# Shaping a minibinder against a Porphyromonas A/B barrel protein

An arginine stands on a strand near the end of the target chain, next to a serine and a leucine and close to a patch of hydrophobic side chains. This site belongs to a stress-response A/B barrel domain-containing protein from Porphyromonas, and the sequence used may be one domain of it. Every structure and every verdict on binding here comes from computation, not measurement.

Target: MALKHYVLFGFQTEISEEKKRGLLKDIQKDFHNLPEQIVELQDLRIEININPNEQYDFILIATVADLSALSIYAKHEAHQILVQKYIKPYCSLRACVDTQE

Starting minibinder, 86 residues: SNGLSPSEQYRLELAILRELVPEFLRVLRAAIAAAGGSEEERARAQREVARLNQTVYRAARAFESPELKKILDEVLQFLFDMQEPY

In silico complex, binder last:
Amino acid sequence: MALKHYVLFGFQTEISEEKKRGLLKDIQKDFHNLPEQIVELQDLRIEININPNEQYDFILIATVADLSALSIYAKHEAHQILVQKYIKPYCSLRACVDTQE
Amino acid sequence: SNGLSPSEQYRLELAILRELVPEFLRVLRAAIAAAGGSEEERARAQREVARLNQTVYRAARAFESPELKKILDEVLQFLFDMQEPY
Repeated sequence: MALKHYVLFGFQTEISEEKKRGLLKDIQKDFHNLPEQIVELQDLRIEININPNEQYDFILIATVADLSALSIYAKHEAHQILVQKYIKPYCSLRACVDTQE
Repeated sequence: SNGLSPSEQYRLELAILRELVPEFLRVLRAAIAAAGGSEEERARAQREVARLNQTVYRAARAFESPELKKILDEVLQFLFDMQEPY
């Protein structure tokens, strides 16, 4: 049984479209490497919003075994480094849902 | 904008901000009170923070007055920081 962790993020409202494109490229590259560094993280994908009428800029989709594994992933040093590098400095909107297959 | 003068736009935005401040304080107090509570109490407080985060974000995107927009952006970052980014 697997848990899917979906997090929608919006960038800070003053960030230019050019800056957003650069951040998205770097975020996608760096976050896609996390499953190699975190044993509890089975998969992670970053997908980019293409609809300009929606206020979220991207979605993070993480696959873990359960809520315990989710907690381990969330607190893992490798994940926290990316949170401090990309999320805390540049994001100001978040929504989340966890689902179970 | 909607065709308002800069002065009219500022007054509208200030009125919106005046409505949001009490709501922000209520949500903040609820989150502080829930910190020592049950998982359900913390989850409920977290949902209120998330709802207000969305409302303030929408307002901040629409605001044109630089000083008021900056205040909303600061509130927005505070609300964002109250949520765990996973």

The binder meets the site with its second and third helices and its tail. At each step, a script makes one or more changes to the template, the best design so far, and the variant is compared with it. Changed residues are always the binder's.

## The tip of the tail

Step 1 is Y86W, at the last residue, where tyrosine rests against the target's H5 and A74. Predicted binding is essentially unchanged, and the template stays. Tryptophan only grazes target H5, F9, H79 and R94, so the larger ring seems to find no snugger fit.

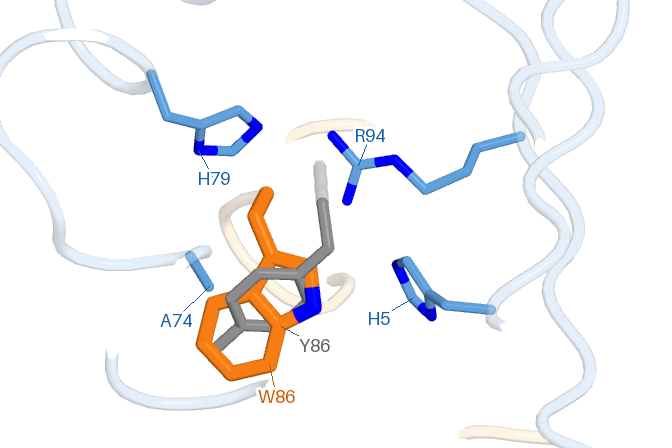
Y86W near target H5, A74, H79 and R94, with the old side chain gray, the new one orange and target residues blue. In every panel, a dashed line is a polar contact in that particular model; some don't hold up in repeat predictions, and the text doesn't count them.

## The aromatic residues of helices 2 and 3

Step 2 combines N53Y, Y57M and E84Q. N53 hydrogen-bonds to the backbone of target S92 and lies against L93. Y57 covers target G10, T13, Q55, S92 and L93 and hydrogen-bonds to the F11 backbone, while E84 bonds to target R94 through its own backbone. The variant ranks far lower, with no reliable model of the complex. Losing both a compact amide and a hydrogen-bonding ring may be costly, though the effects cannot be separated.

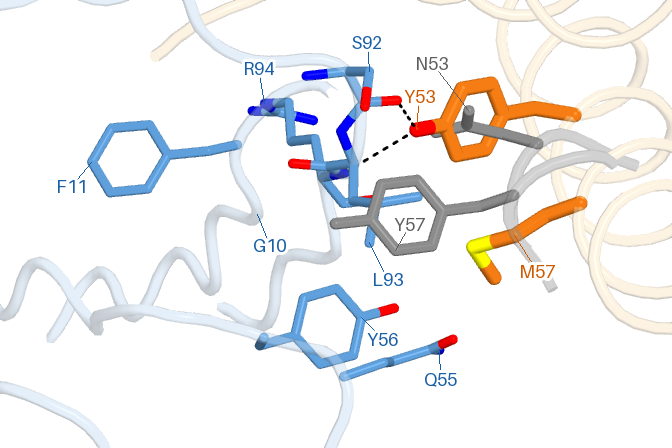
Y57M and N53Y with target G10, F11, Q55, Y56, S92, L93 and R94.

In step 3, F80D replaces a ring nestled among the target's F9, I87, C91, S92, L93 and R94. This change alone is predicted to impair binding severely, and the binder's placement becomes uncertain. Aspartate probably cannot fill the space, and its charge would have to give up water in a largely nonpolar pocket.

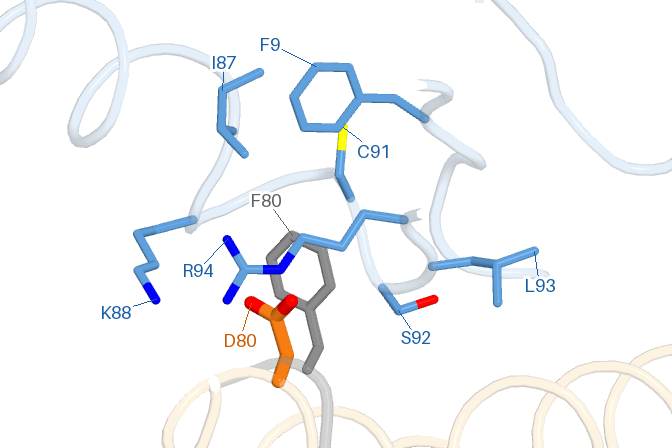
F80D among target F9, I87, K88, C91, S92, L93 and R94.

Step 4 brings Y57L, P85V and Y86I. Besides the tyrosines at target F11 and H5, it replaces a proline that brushes target V83 and R94. The result is far inferior by the score and has no dependable pose. The new side chains are all hydrophobic, but they may be poor substitutes for flat rings, and leucine cannot supply the hydrogen bond of Y57.

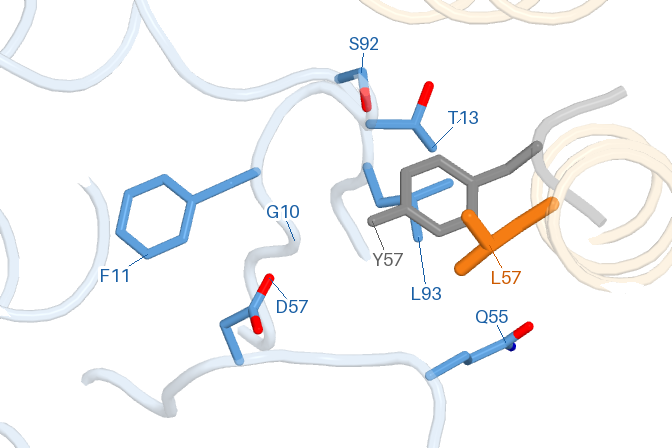
Y57L with target G10, F11, T13, Q55, D57, S92 and L93.

Step 5 introduces Y57D, L76D and P85D. Y57 is broadly engaged around target F11, whereas L76 only skims target T13 and S92, and P85 is similarly loose. Predicted binding is greatly reduced, and no trustworthy complex emerges. Replacing packing surface with negative charge is a plausible cause, especially with the target's own D57 near binder position 57.

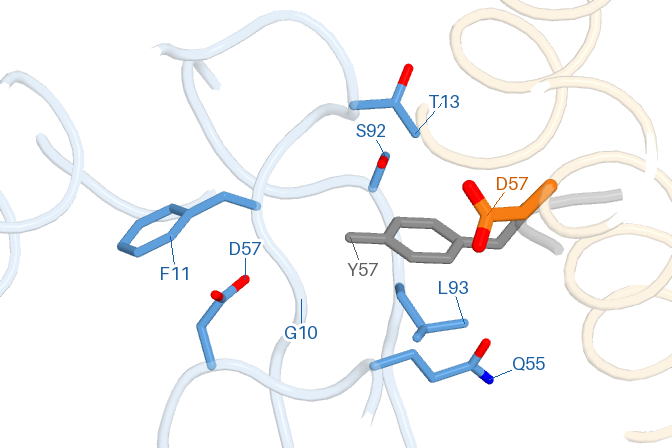
Y57D laid onto the template's pose, near target F11, T13, Q55, D57 and L93.

Y57D returns in step 6 with E84Q and P85Y, again replacing the ring beside target L93, along with two tail residues at target R94. This combination ranks far lower and cannot be placed with confidence. Loss of Y57 is common to several of these variants, which casts suspicion on it without isolating it.

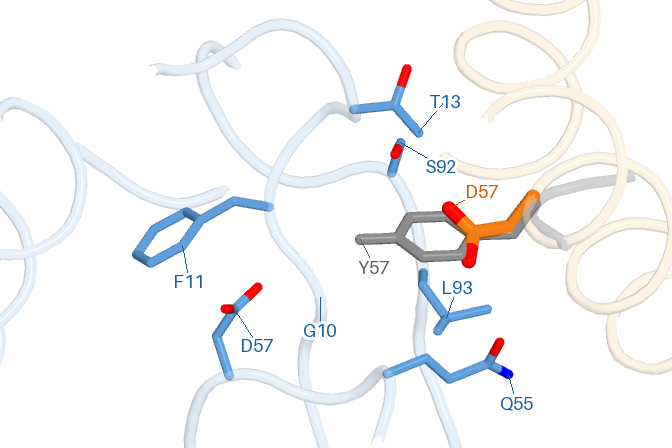
Y57D superimposed on the template's pose, with target G10, F11, T13, Q55, D57, S92 and L93.

Step 7 makes A60L, D73A and F80Y. A60 lightly touches target T13, D73 hydrogen-bonds to it, and F80 occupies the pocket by target F9. By the score, the variant is far inferior, and its pose is unresolved. The pocket may dislike even a hydroxyl, but crowding by leucine or loss of the bond to T13 could also be responsible.

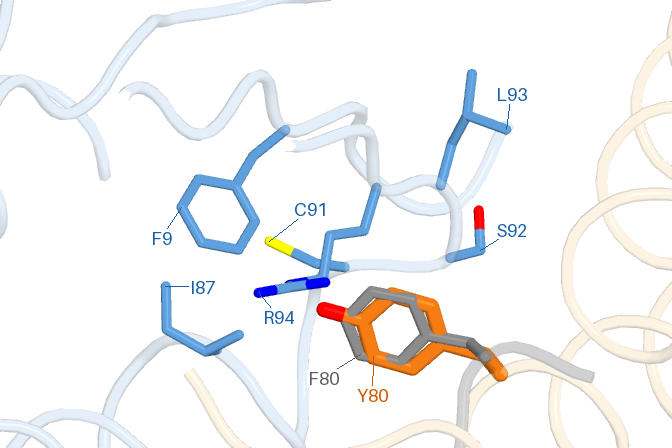
F80Y with target F9, I87, C91, S92, L93 and R94.

## The tail and the target's T13 loop

Step 8 joins D73Y, E84Q and P85N. D73 bonds to target T13 but lies near the like charge of E14, and E84 and P85 sit by target R94. Predicted binding is reduced, again without a reliable pose. Tyrosine removes the charge conflict, yet it may be too bulky to preserve the hydrogen bond. The tail changes could contribute too.

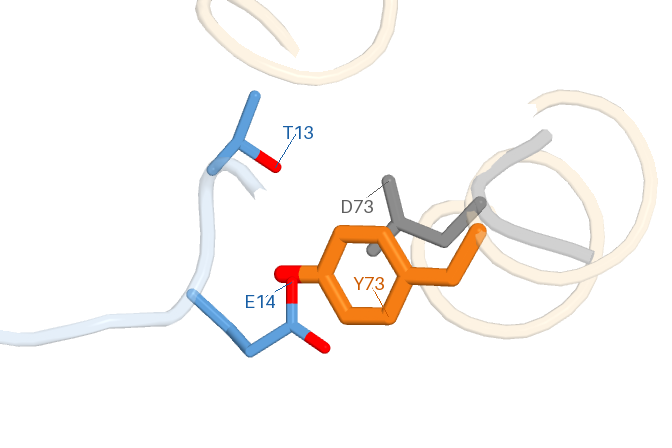
D73Y beside target T13 and E14.

Step 9 tries G37A, E84P and P85Y. G37 lies in a loop without lasting target contact, E84 makes its backbone bond to target R94, and P85 hardly reaches the surface. The set is predicted to improve binding and becomes the template.

Y85 now packs against target H5 and A74 and makes a backbone hydrogen bond to R94, which P84 only brushes. Binder Q83 also engages R94, while Y86 moves from target H5 to F9. Proline may restrain the tail so that the added ring can settle. P85Y was also present in step 6, so it does not guarantee a gain by itself.

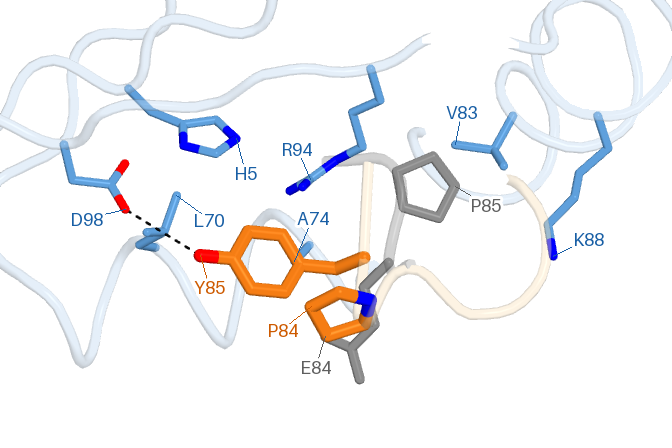
P85Y and E84P with target H5, L70, A74, V83, K88, R94 and D98.

Step 10 consists of L17A, D73N and F78M. Of the old residues, only D73 has steady contact, through its bond to target T13 next to E14. The variant ranks higher, and all three changes are carried forward. N73 keeps the bond, A17 and M78 stay off the target, and Y85 loses contact with target A74. A neutral amide plausibly relieves repulsion from E14 while keeping aspartate's shape, as alanine and tyrosine do not. The other two changes may share the credit.

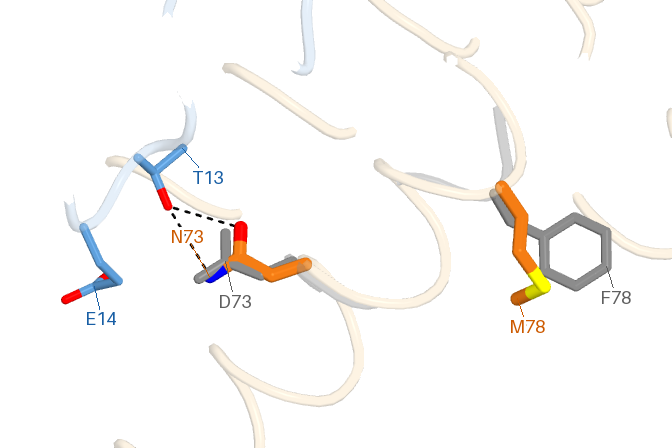
D73N and F78M, with target T13 and E14.

## The polar rim around the pocket

Step 11 applies R61P, Q77K and F80L. R61 grazes target T13 and Q55, Q77 hydrogen-bonds to target Q12 and the backbones of K88 and C91, and F80 fills its pocket. Predicted binding is sharply reduced. P61 packs on target T13, but K77 scarcely reaches Q12 and L80 retains only R94. A salt bridge between binder K69 and target E14 also disappears. The vacated pocket and lost hydrogen bonds are likely causes, and proline may distort helix 2.

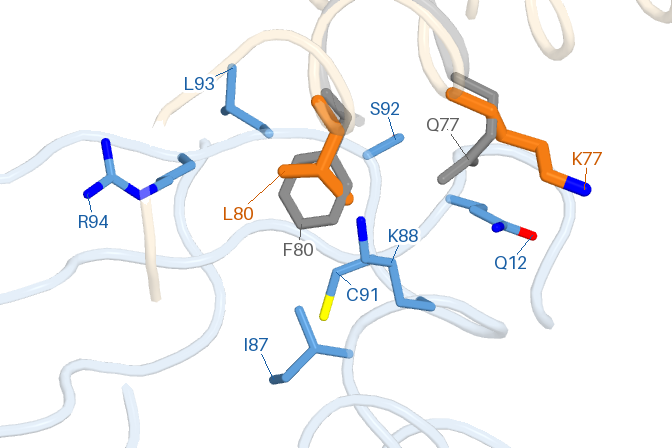
F80L and Q77K with target Q12, I87, K88, C91, S92, L93 and R94.

The changes in step 12 are R58H, D81E and Q83D. R58 and D81 make glancing contact with target Q55 and K88, respectively, while Q83 lies against target R94 and hydrogen-bonds to it. The design ranks far lower and yields no dependable complex. Aspartate might seem a natural partner for arginine, but it may be too short here, and the three effects remain entangled.

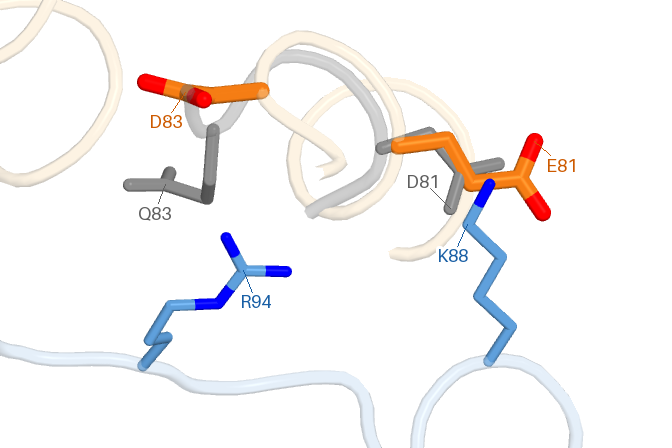
Q83D and D81E near target K88 and R94.

Step 13 groups N53H, Q77K and Y85D. In this template, N53 bonds to the backbones of target S92 and R94, and Q77 to target Q12, K88 and C91. Y85 rests on target H5 and bonds to R94 and D98. Together the changes are predicted to impair binding greatly, leaving the pose uncertain. Disturbing several separate attachment points at once probably leaves too little to locate the binder.

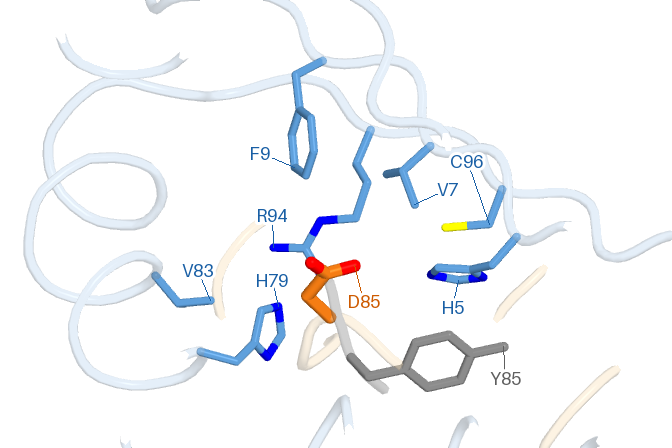
Y85D with target H5, V7, F9, H79, V83, R94 and C96.

Step 14 tests Q54R, A60V and Q77K. Q54 bonds to target Y56 and packs on L93, A60 skims target T13, and Q77 holds its polar contacts beside the pocket. The variant is inferior by the score. R54 keeps the packing without the bond, V60 presses on T13, and K77 only grazes target K88. Binder Y86 gains backbone bonds to target H5 and R94, but the bridge from binder K69 to target E14 is lost. Lysine cannot both donate and accept hydrogen bonds as glutamine does, which may matter in all the Q77K variants.

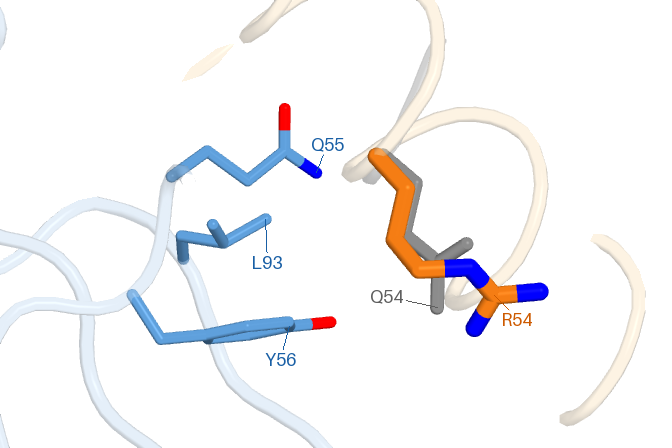
Q54R with target Q55, Y56 and L93.

## Along helix 3 and its neighbors

Step 15 is the single change V75I, at a residue with no sustained target contact. Predicted binding is improved, and this variant becomes the template. I75 also stays off the target, but the tail shifts. P84 packs on target R94 in place of Q83 and Y86, while Y86 gains packing on target H79 and a backbone bond to R94. The larger side chain may adjust packing within the binder, although the contacts do not show how.

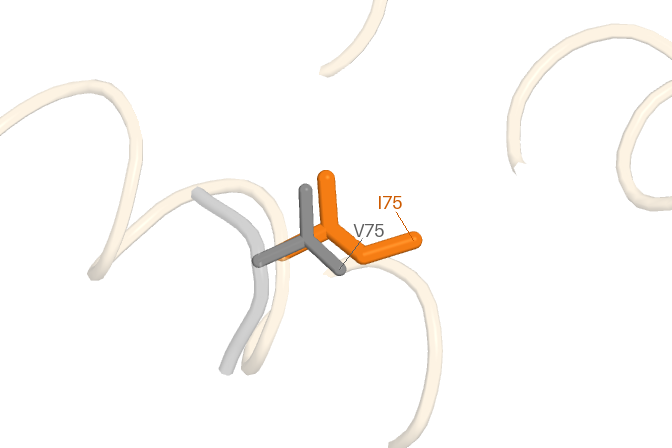
V75I, with no target residue close enough to be drawn.

Next door, step 16 makes L76M, where leucine now packs on target S92. The variant is far inferior by the score. Methionine reaches both S92 and T13, yet binder N53 loses its bond to the target R94 backbone, Y57 its packing on target Q55, and K69 its packing on target E14. The longer chain may nudge its neighbors out of position.

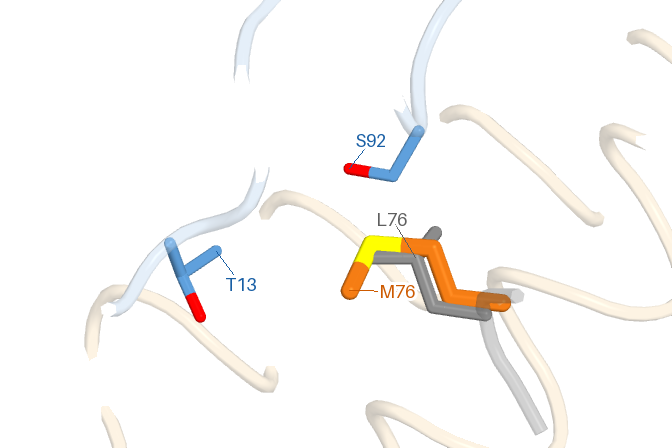
L76M beside target T13 and S92.

Step 17 combines N53D, Y57M and P84E. N53 bonds to the backbones of target S92 and R94, Y57 spans target F11 to L93, and P84 lies against target R94 with a backbone bond. The variant ranks far lower, with no convincing placement. Aspartate lacks asparagine's donor group, methionine lacks the ring and hydroxyl, and glutamate may loosen the tail. Any of these could contribute.

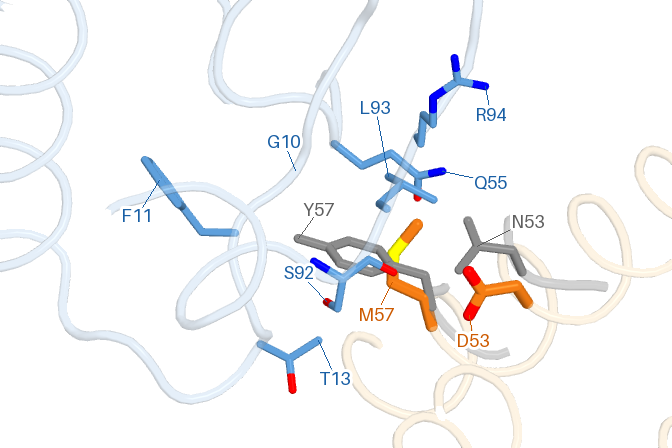
Y57M and N53D laid onto the template's pose, with target G10, F11, T13, Q55, S92, L93 and R94.

Step 18 reverses a charge with D81K. The aspartate formed a salt bridge with target K88 at the start but now only brushes it. The change is predicted to impair binding severely. K81 has no steady contact, and binder K69, L76 and Q77 lose interactions with target E14, S92 and Q12, respectively, although N73 gains a bond to E14. Repulsion from K88 may displace helix 3, suggesting that charge matters even where contact is slight.

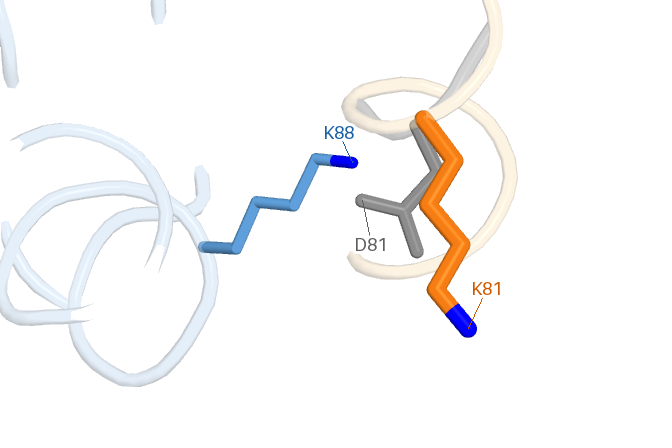
D81K near target K88.

## What the target wants from a binder

The best design is the template from step 15, carrying L17A, G37A, D73N, V75I, F78M, E84P and P85Y. It ranks far higher than the start, and its interface is modelled with confidence.

Final design: SNGLSPSEQYRLELAIARELVPEFLRVLRAAIAAAGASEEERARAQREVARLNQTVYRAARAFESPELKKILNEILQMLFDMQPYY

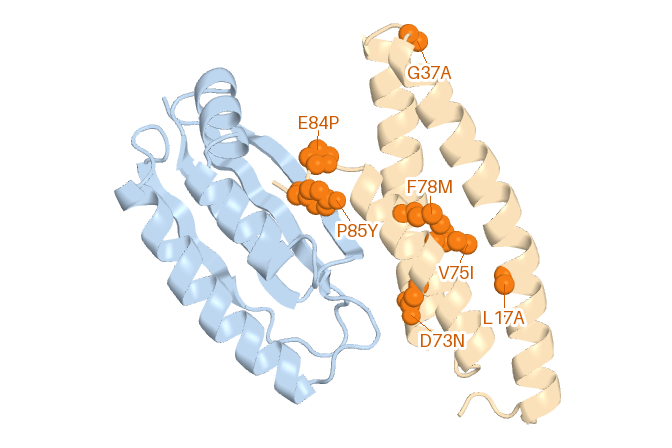
The final complex, with the target pale blue, the binder pale orange and side chains that differ from the start as orange spheres.

The predictions favor an interface built around two binder rings: F80 in the pocket by target F9 and I87, and Y57 lying across target L93 with a bond to the F11 backbone. The evidence for Y57 comes only from combined changes. Around them, the favored designs have neutral amides, with N53 facing the backbones of target S92 and R94, N73 at target T13, and Q77 at target Q12 and C91. Binder K69 pairs with target E14, leucine suits position 76, and isoleucine at 75 appears to help indirectly.

In the tail, the models favor proline followed by two aromatic residues. P84 and Y86 make backbone bonds to target R94, Y85 ends up against target V83, I87 and K88, and Y86 covers target H5, A74 and H79, at a position that tolerated tryptophan in the starting design.

The clearest things to avoid, each predicted from a single change, are aspartate at 80, methionine at 76 and lysine at 81. Combined changes also argue against replacing N53, Y57 or Q77, and tentatively against an acid facing target E14.